The nanobody covered a patch of its target, a DUF503 domain-containing protein from a Myxococcales bacterium, made up of one face of a helix, the neighbouring strands and their loops. All structures here were modelled, and every gain, loss or tie was a computed estimate rather than a measurement.

Target sequence: MFIGVLRLVFQIPGAASLKDRRRVVKSFKDRVRARFPVSIAEVGDLERYQVATLGVAIISGEAARCDEVLSAVSRAAAQANDAVLADVATEIIPFGAGGSSIRGGIEQALSRSSNTEEDT

Starting nanobody: QVQLQESGGGLVQPGGSLRLSCSASGSISSFNAMGWYRQALGKQRELVANINSGGGTAYIDSVKGRFTISRDNAKNMVYLQMNSLKPEDTAVYFCNAIVLGPRISYAFQFYWGQGTQVTVSS

Folding the sequences together gives this model.
């Protein structure tokens, strides 16, 4: 299992208040949620009306799927007209990387008296 | 690797105009966004203008109506036309580019030029 995480930092040069900032952030969050199977939340710079930090997360059985979706979200962020993408950070986190897969452990237990090579 | 090189800075009188240019090296046919930042002596670097790959632009309020950012994708060039220059526009101006590859886990890059000095004084 993989957890894809994306951090987006926006500058909002037209914002004159926290209210203006919240409007811009909400608009972007709504557009992302409408198009992508992700969780998105504001996670930083809450006291700064011209800067916003958003976190994005996706869970998949495939690291490539996390990468594909987060890449598309990042491109949408770069296309925003009411905010300027100023920084991007990402990580794809294997969950269970320090141990055997549950499926692998079950497969070994079932085949202890014989060797089973086919596992998908 | 993208290398950015600014040109067109200099000394100009208040009310004057300058055009800054930023060239990119290599075969980069598209950037996700490009922009101009400035840093005045003793101040933090600040956004001035940005242009995204769809042609959408953003400006800080202090330059709106006076500065125009434009992009020539065929030449890998970005321009900043600066009109009605004021002493408070005096700064080092930096070109910036955002290049997001098809896989964000491998290819997130923010590129910066070396800067060009703009000085507005009588």
């Amino acid at each position: 299992m993989f957890i894809g995480v994306l951090r987006l930092v926006f500058q909002i040069p037209g914002a004159a208040s926290l209210k203006d900032r919240r409007r811009v952030v909400k608009s972007f969050k709504d557009r992302v949620r409408a198009r992508f199977p992700v969780s998105i939340a504001e996670v930083g710079d809450l006291e700064r009306y011209q800067v916003a930090t958003l976190g994005v997360a996706i869970i998949s059985g495939e690291a490539a799927r996390c990468d594909e979706v987060l890449s598309a979200v990042s491109r949408a962020a770069a296309q925003a007209n009411d905010a300027v993408l100023a920084d991007v950070a990402t990580e794809i986190i294997p969950f269970g990387a320090g141990g055997s897969s549950i499926r692998g452990g079950i497969e070994q237990a079932l085949s202890r008296s014989s060797n089973t090579e086919e596992d998908t | 690797q993208v290398q950015l090189q600014e040109s067109g800075g200099g000394l100009v009188q208040p009310g004057g105009s300058l055009r800054l240019s930023c060239s990119a090296s290599g075969s980069i046919s598209s950037f996700n966004a490009m922009g101009w930042y400035r840093q005045a002596l003793g101040k933090q670097r600040e956004l001035v203008a940005n242009i995204n790959s769809g042609g959408g632009t953003a400006y800080i309020d202090s330059v709106k109506g006076r500065f125009t950012i434009s992009r020539d994708n065929a030449k890998n060039m970005v321009y900043l036309q600066m009109n009605s220059l004021k002493p408070e526009d005096t700064a080092v101006y930096f070109c910036n580019a955002i290049v997001l590859g098809p896989r964000i886990s491998y290819a997130f890059q923010f590129y910066w030029g070396q800067g060009t000095q703009v000085t507005v004084s009588s």

Residues were numbered sequentially along each chain, not by an antibody scheme. Every mutation was in the nanobody, and the starting design served as the first lead.

The first candidate, A107R in CDR3, was predicted to be neutral. Neither alanine nor the much longer arginine made a steady contact with the target, so the added charge had no lasting partner. The lead was unchanged.

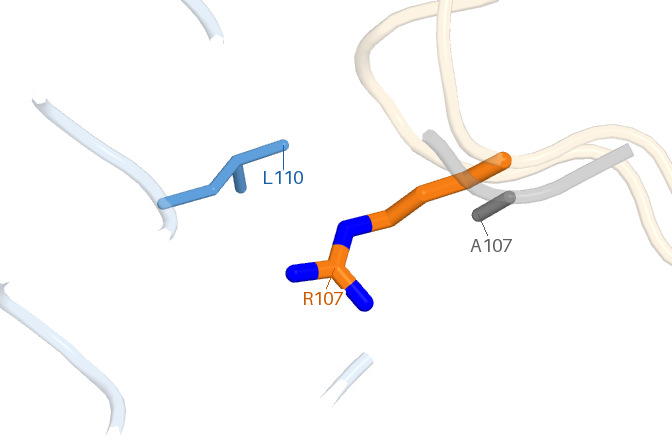
A107R near target Leu110, with the old binder laid onto the new pose; the old side chain is gray, the new one orange and the target blue. In every panel, a dashed line is a polar contact in that particular model; the description keeps to bonds found in a majority of the models.

F108M, also in CDR3, scored level with the current lead and was not kept. Phenylalanine had packed on the target's Val88, and the flexible methionine reached both Val88 and Asp87. Meanwhile, binder Ile98 lost its packing on target Leu85, which may have offset any gain.

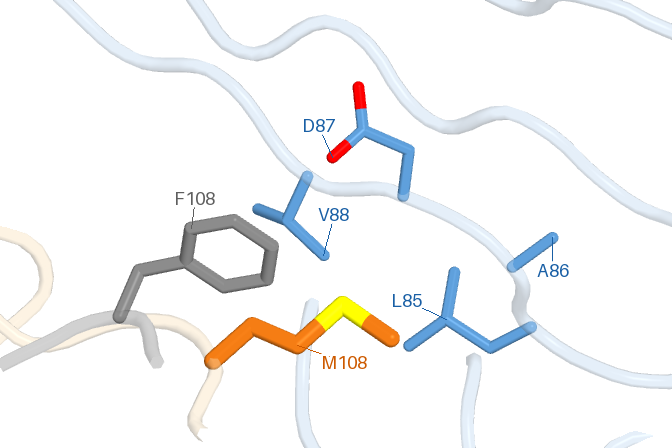
F108M beside target Leu85, Ala86, Asp87 and Val88.

With L100S in CDR3, predicted affinity fell sharply. Leucine had rested on Ser74 and Arg75 of the target helix, whereas the serine variant could not be placed on the target with confidence. A small polar side chain probably could not replace leucine's nonpolar bulk against the helix, and Leu100 stayed.

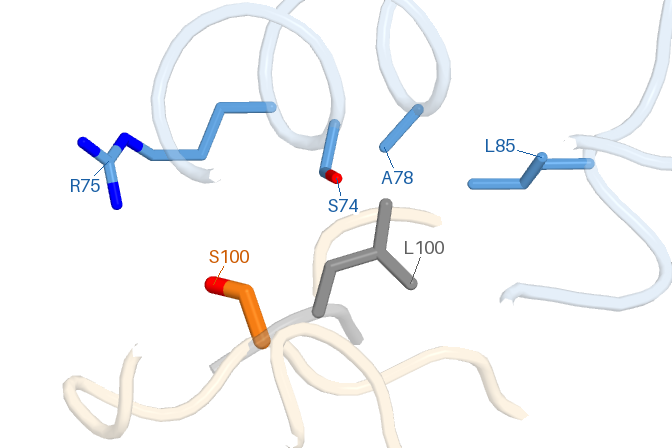
L100S with target Ser74, Arg75, Ala78 and Leu85.

N32E in CDR1 was predicted to be beneficial and became the current lead. Asparagine had only grazed the target's Arg75, Ala78 and Gln79. Glutamate packed on Arg75 and hydrogen-bonded to Gln79, suggesting that its extra reach and negative charge suited this polar, positively charged end of the helix.

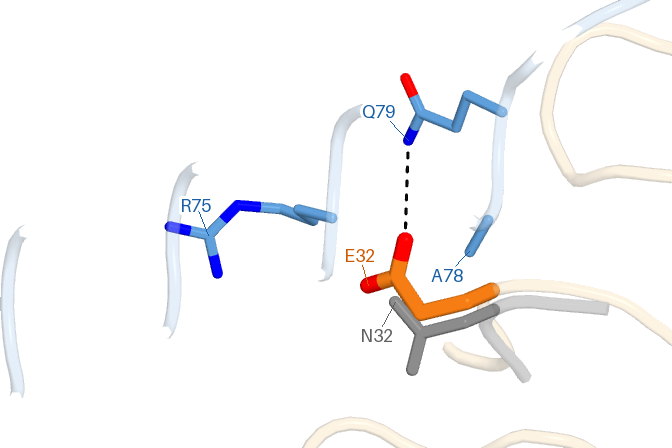
N32E facing target Arg75, Ala78 and Gln79.

The next candidate combined A58I in CDR2 with F108L in CDR3 and was more likely to bind, by the model. Ala58 had scarcely reached the target's Pro13 and Val84, but isoleucine packed on both and on the loop from Asn81 to Ala83. Phe108, which in the current lead lay on target Ser74 and Leu85, gave way to a leucine touching only Ser74. Binder Ser53 also gained a backbone hydrogen bond to target Gln79. The contacts pointed toward Ile58 filling an empty space, although the pairing did not separate the two effects. Both mutations were carried forward.

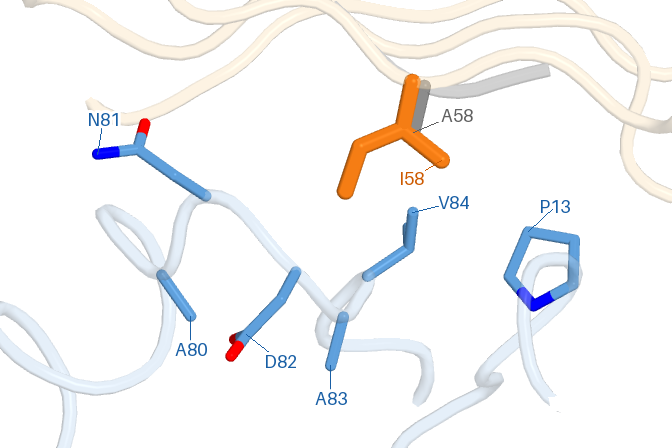
A58I against target Pro13 and the stretch from Ala80 to Val84.

Y59W in CDR2 together with Y106I in CDR3 scored below the current lead. Position 59 remained at the fringe of target Pro13 with either ring. Tyr106 had made a backbone hydrogen bond to target Ser71, while isoleucine packed on Thr90 instead. A shift of CDR3 away from the helix could explain the decline, but neither mutation was tested alone, and both were dropped.

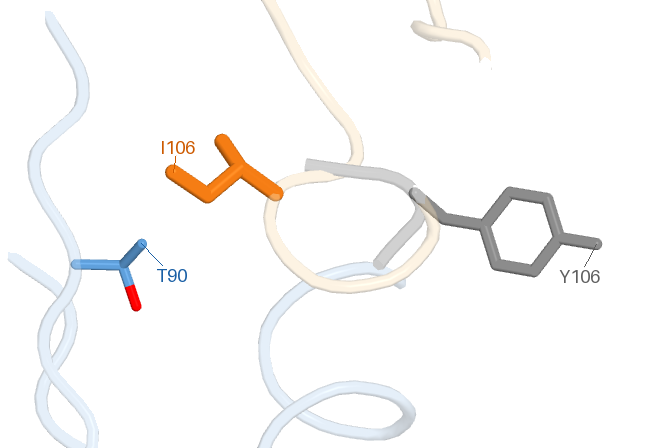
Y106I near target Thr90, with the old binder laid onto the new pose.

L108G left predicted affinity essentially unchanged. Removing this CDR3 side chain ended its packing on target Ser74, but binder Leu100 took up that contact. The backbones of binder Gly101 and Ile104 also gained hydrogen bonds to target Arg75 and Asp67, respectively. The loop appeared able to compensate, and the lead stayed as it was.

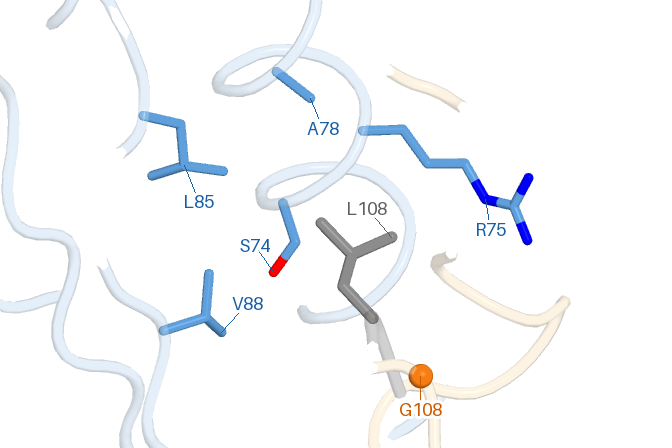
L108G with target Ser74, Arg75, Ala78, Leu85 and Val88.

I58E in CDR2 was predicted to be strongly deleterious. Glutamate kept contact with the target's Asp82 and Val84 but gave up Pro13, Asn81 and Ala83, and new packing of binder Tyr106 on target Asp67 did not make up for it. A carboxylate was probably a poor fit among nonpolar side chains and next to the like-charged Asp82. Ile58 was retained.

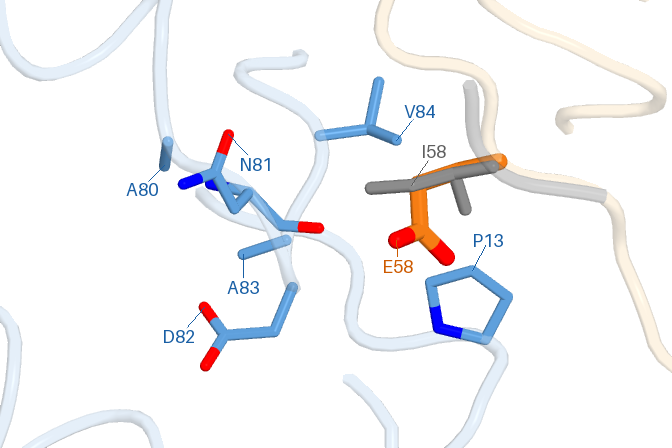
I58E against target Pro13 and the stretch from Ala80 to Val84.

The CDR3 pair S105K and L108V was less likely to bind, by the model, and was set aside. Ser105 had brushed target Asp67, and lysine merely brushed Thr90, forming no salt bridge. Valine packed on target Ser74 as leucine had, while binder Ser53 lost its backbone hydrogen bond to Gln79. These small changes did not reveal which mutation was responsible.

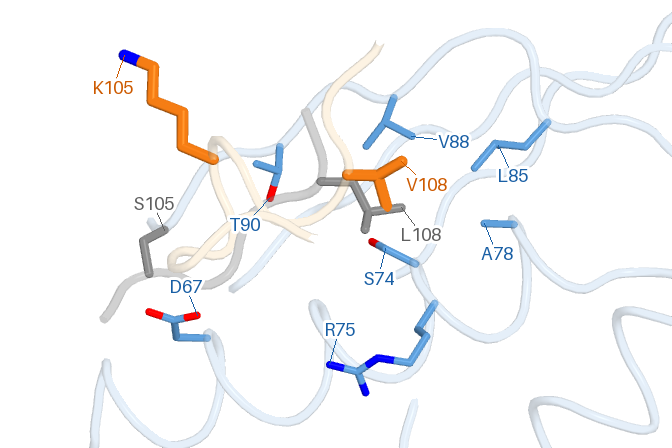
L108V and S105K with target residues including Asp67, Ser74 and Thr90.

L108R scored about the same as the current lead and did not replace it. Unlike leucine on target Ser74, arginine found no stable contact. Binder Leu100 again moved onto Ser74, and the backbone of binder Gly101 hydrogen-bonded to target Ser71 and Arg75. As with glycine, the rest of CDR3 seemed to cover the loss.

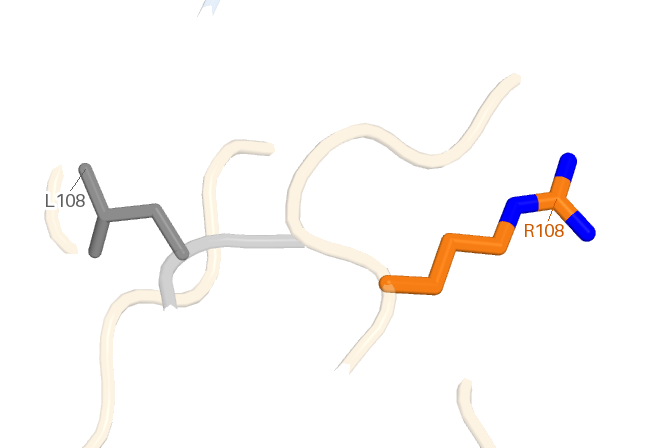
L108R, with the old binder laid onto the new pose and no target residue close enough to draw.

S105L with Y106K, both in CDR3, was predicted to be neutral. Leucine packed on the target's Asp67 and Ile92, where serine had hardly touched Asp67. Lys106 preserved the backbone hydrogen bond to target Ser71 and added packing and a backbone hydrogen bond at Asp67. The contacts did not explain why these additions brought no gain, and neither mutation was kept.

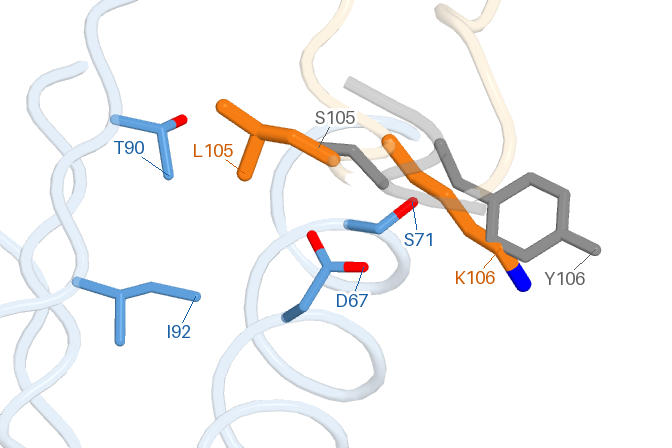
Y106K and S105L with target Asp67, Ser71, Thr90 and Ile92.

A107R was then made on the current lead, and predicted affinity rose. Alanine had no steady contact, but arginine now formed a salt bridge with target Asp67, hydrogen-bonded to the backbone of Thr90 and packed on that residue, linking helix and strand. The same mutation had been neutral in the starting design, so the intervening mutations, perhaps the adjacent F108L, had presumably changed how CDR3 lay. This candidate became the current lead.

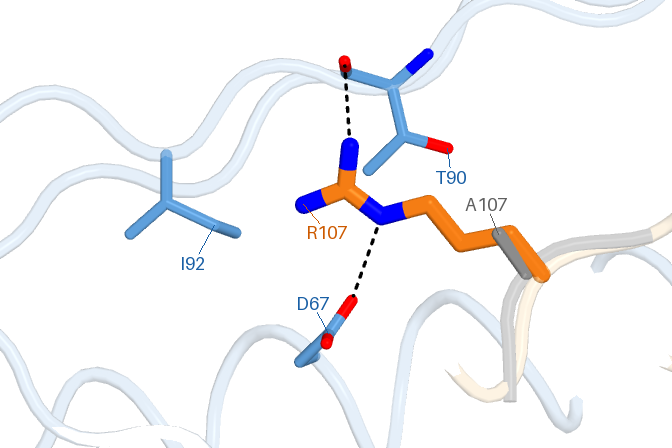
A107R with target Asp67, Thr90 and Ile92.

L108I scored below that lead and was discarded. Isoleucine added target Arg75 to leucine's contact with Ser74, and binder Asn52 gained a hydrogen bond to the backbone of target Ala80. However, binder Glu32 and Ser53 lost their backbone hydrogen bonds to target Gln79, and Arg107 lost its bond to the Thr90 backbone. Since glycine and arginine had been tolerated in an earlier lead, and valine had been part of a lower-scoring pair, branching close to the backbone may have been the difficulty.

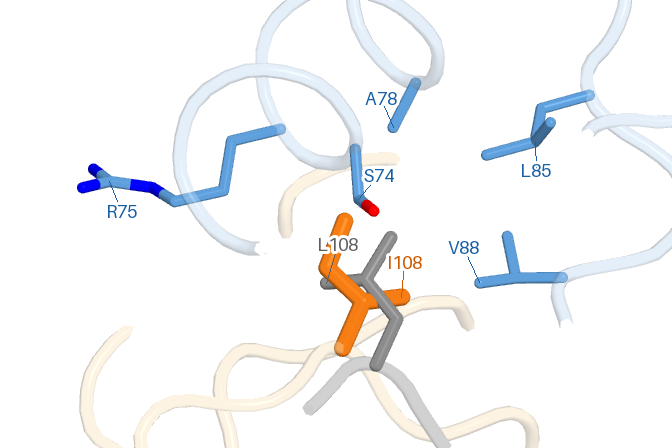
L108I with target Ser74, Arg75, Ala78, Leu85 and Val88.

A33W in CDR1 plus I98L in CDR3 made binding far less likely, by the model. Ala33 had lightly touched target Ala78, whereas tryptophan packed on Ala78 and Val84 and hydrogen-bonded to the Leu85 backbone. Position 98 stayed marginal, skimming target Leu85 before and both Ala78 and Leu85 after. Binder Glu32, Tyr37 and Leu100 gained contacts, but Tyr106 lost its bond to target Ser71, and Arg107 lost both the Asp67 salt bridge and the Thr90 hydrogen bond. The bulky ring may have pushed CDR3 out of position, though I98L could also have contributed. Neither was kept.

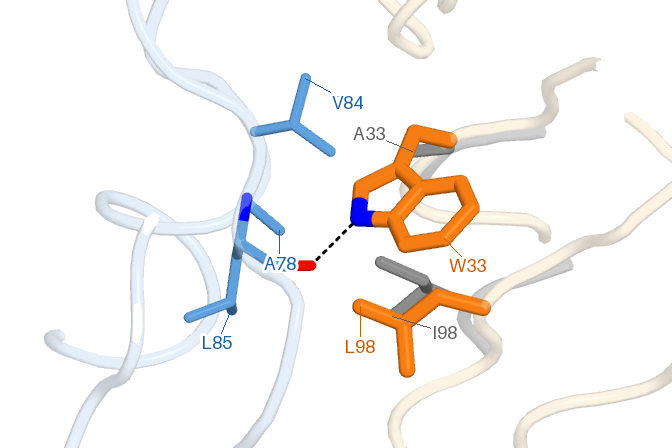
A33W and I98L with target Ala78, Val84 and Leu85.

R107P in CDR3 was predicted to be deleterious. Proline still packed on target Thr90 but could supply neither arginine's salt bridge to Asp67 nor its hydrogen bond to the Thr90 backbone. Binder Tyr106 also lost its bond to target Ser71, while Ile104 gained packing on Asp67. Packing alone apparently could not substitute for the polar contacts, and proline may also have constrained the loop. Arg107 stayed.

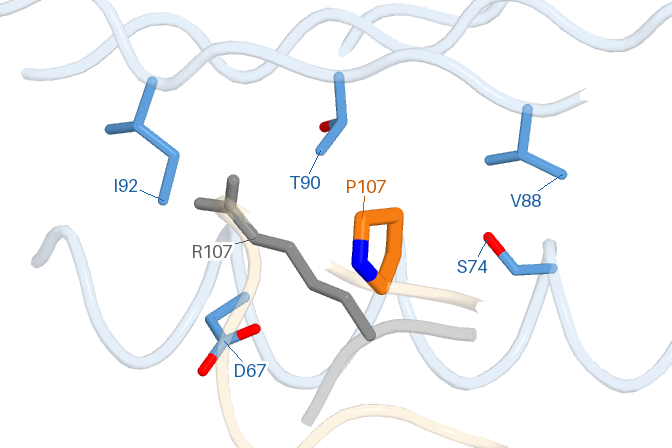
R107P with target Asp67, Ser74, Val88, Thr90 and Ile92.

The best design overall carried N32E, A58I, A107R and F108L. It scored far above the starting nanobody and had a confidently predicted interface, in which Glu32 also formed a salt bridge with target Arg75.

Final nanobody: QVQLQESGGGLVQPGGSLRLSCSASGSISSFEAMGWYRQALGKQRELVANINSGGGTIYIDSVKGRFTISRDNAKNMVYLQMNSLKPEDTAVYFCNAIVLGPRISYRLQFYWGQGTQVTVSS

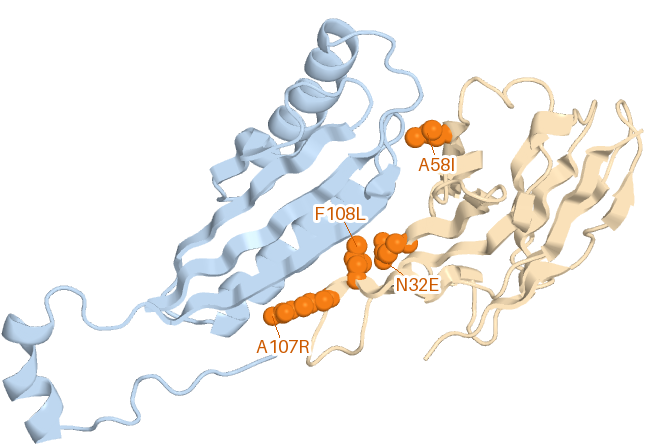
The final complex, with the target pale blue, the binder pale orange and side chains that differ from the start shown as orange spheres.

For this target, the predictions favored complementary charges at either end of the helix: glutamate at binder position 32 for the target's Arg75 and Gln79, and arginine at 107 for Asp67 and Thr90, provided CDR3 placed it within reach. They also favored nonpolar side chains at 58, where isoleucine covered target Pro13 and Asn81 to Val84, and at 100, where leucine lay on Arg75. Unmutated binder residues completed the modelled interface, with Asn52 and Ser53 bonding to target Gln79, Leu47, Asn50 and Ile60 packing around Pro13 and Val84, the Tyr106 backbone bonding to Ser71, and Phe110 covering Leu85 to Val88.

Binder position 108 tolerated varied side chains, though isoleucine was disfavored. The predictions also argued against glutamate at 58, serine at 100, proline at 107 and the pairs A33W with I98L, Y59W with Y106I, and S105K with L108V. Added contacts did not by themselves raise predicted affinity, least of all when existing hydrogen bonds or the Asp67 salt bridge were lost along the way.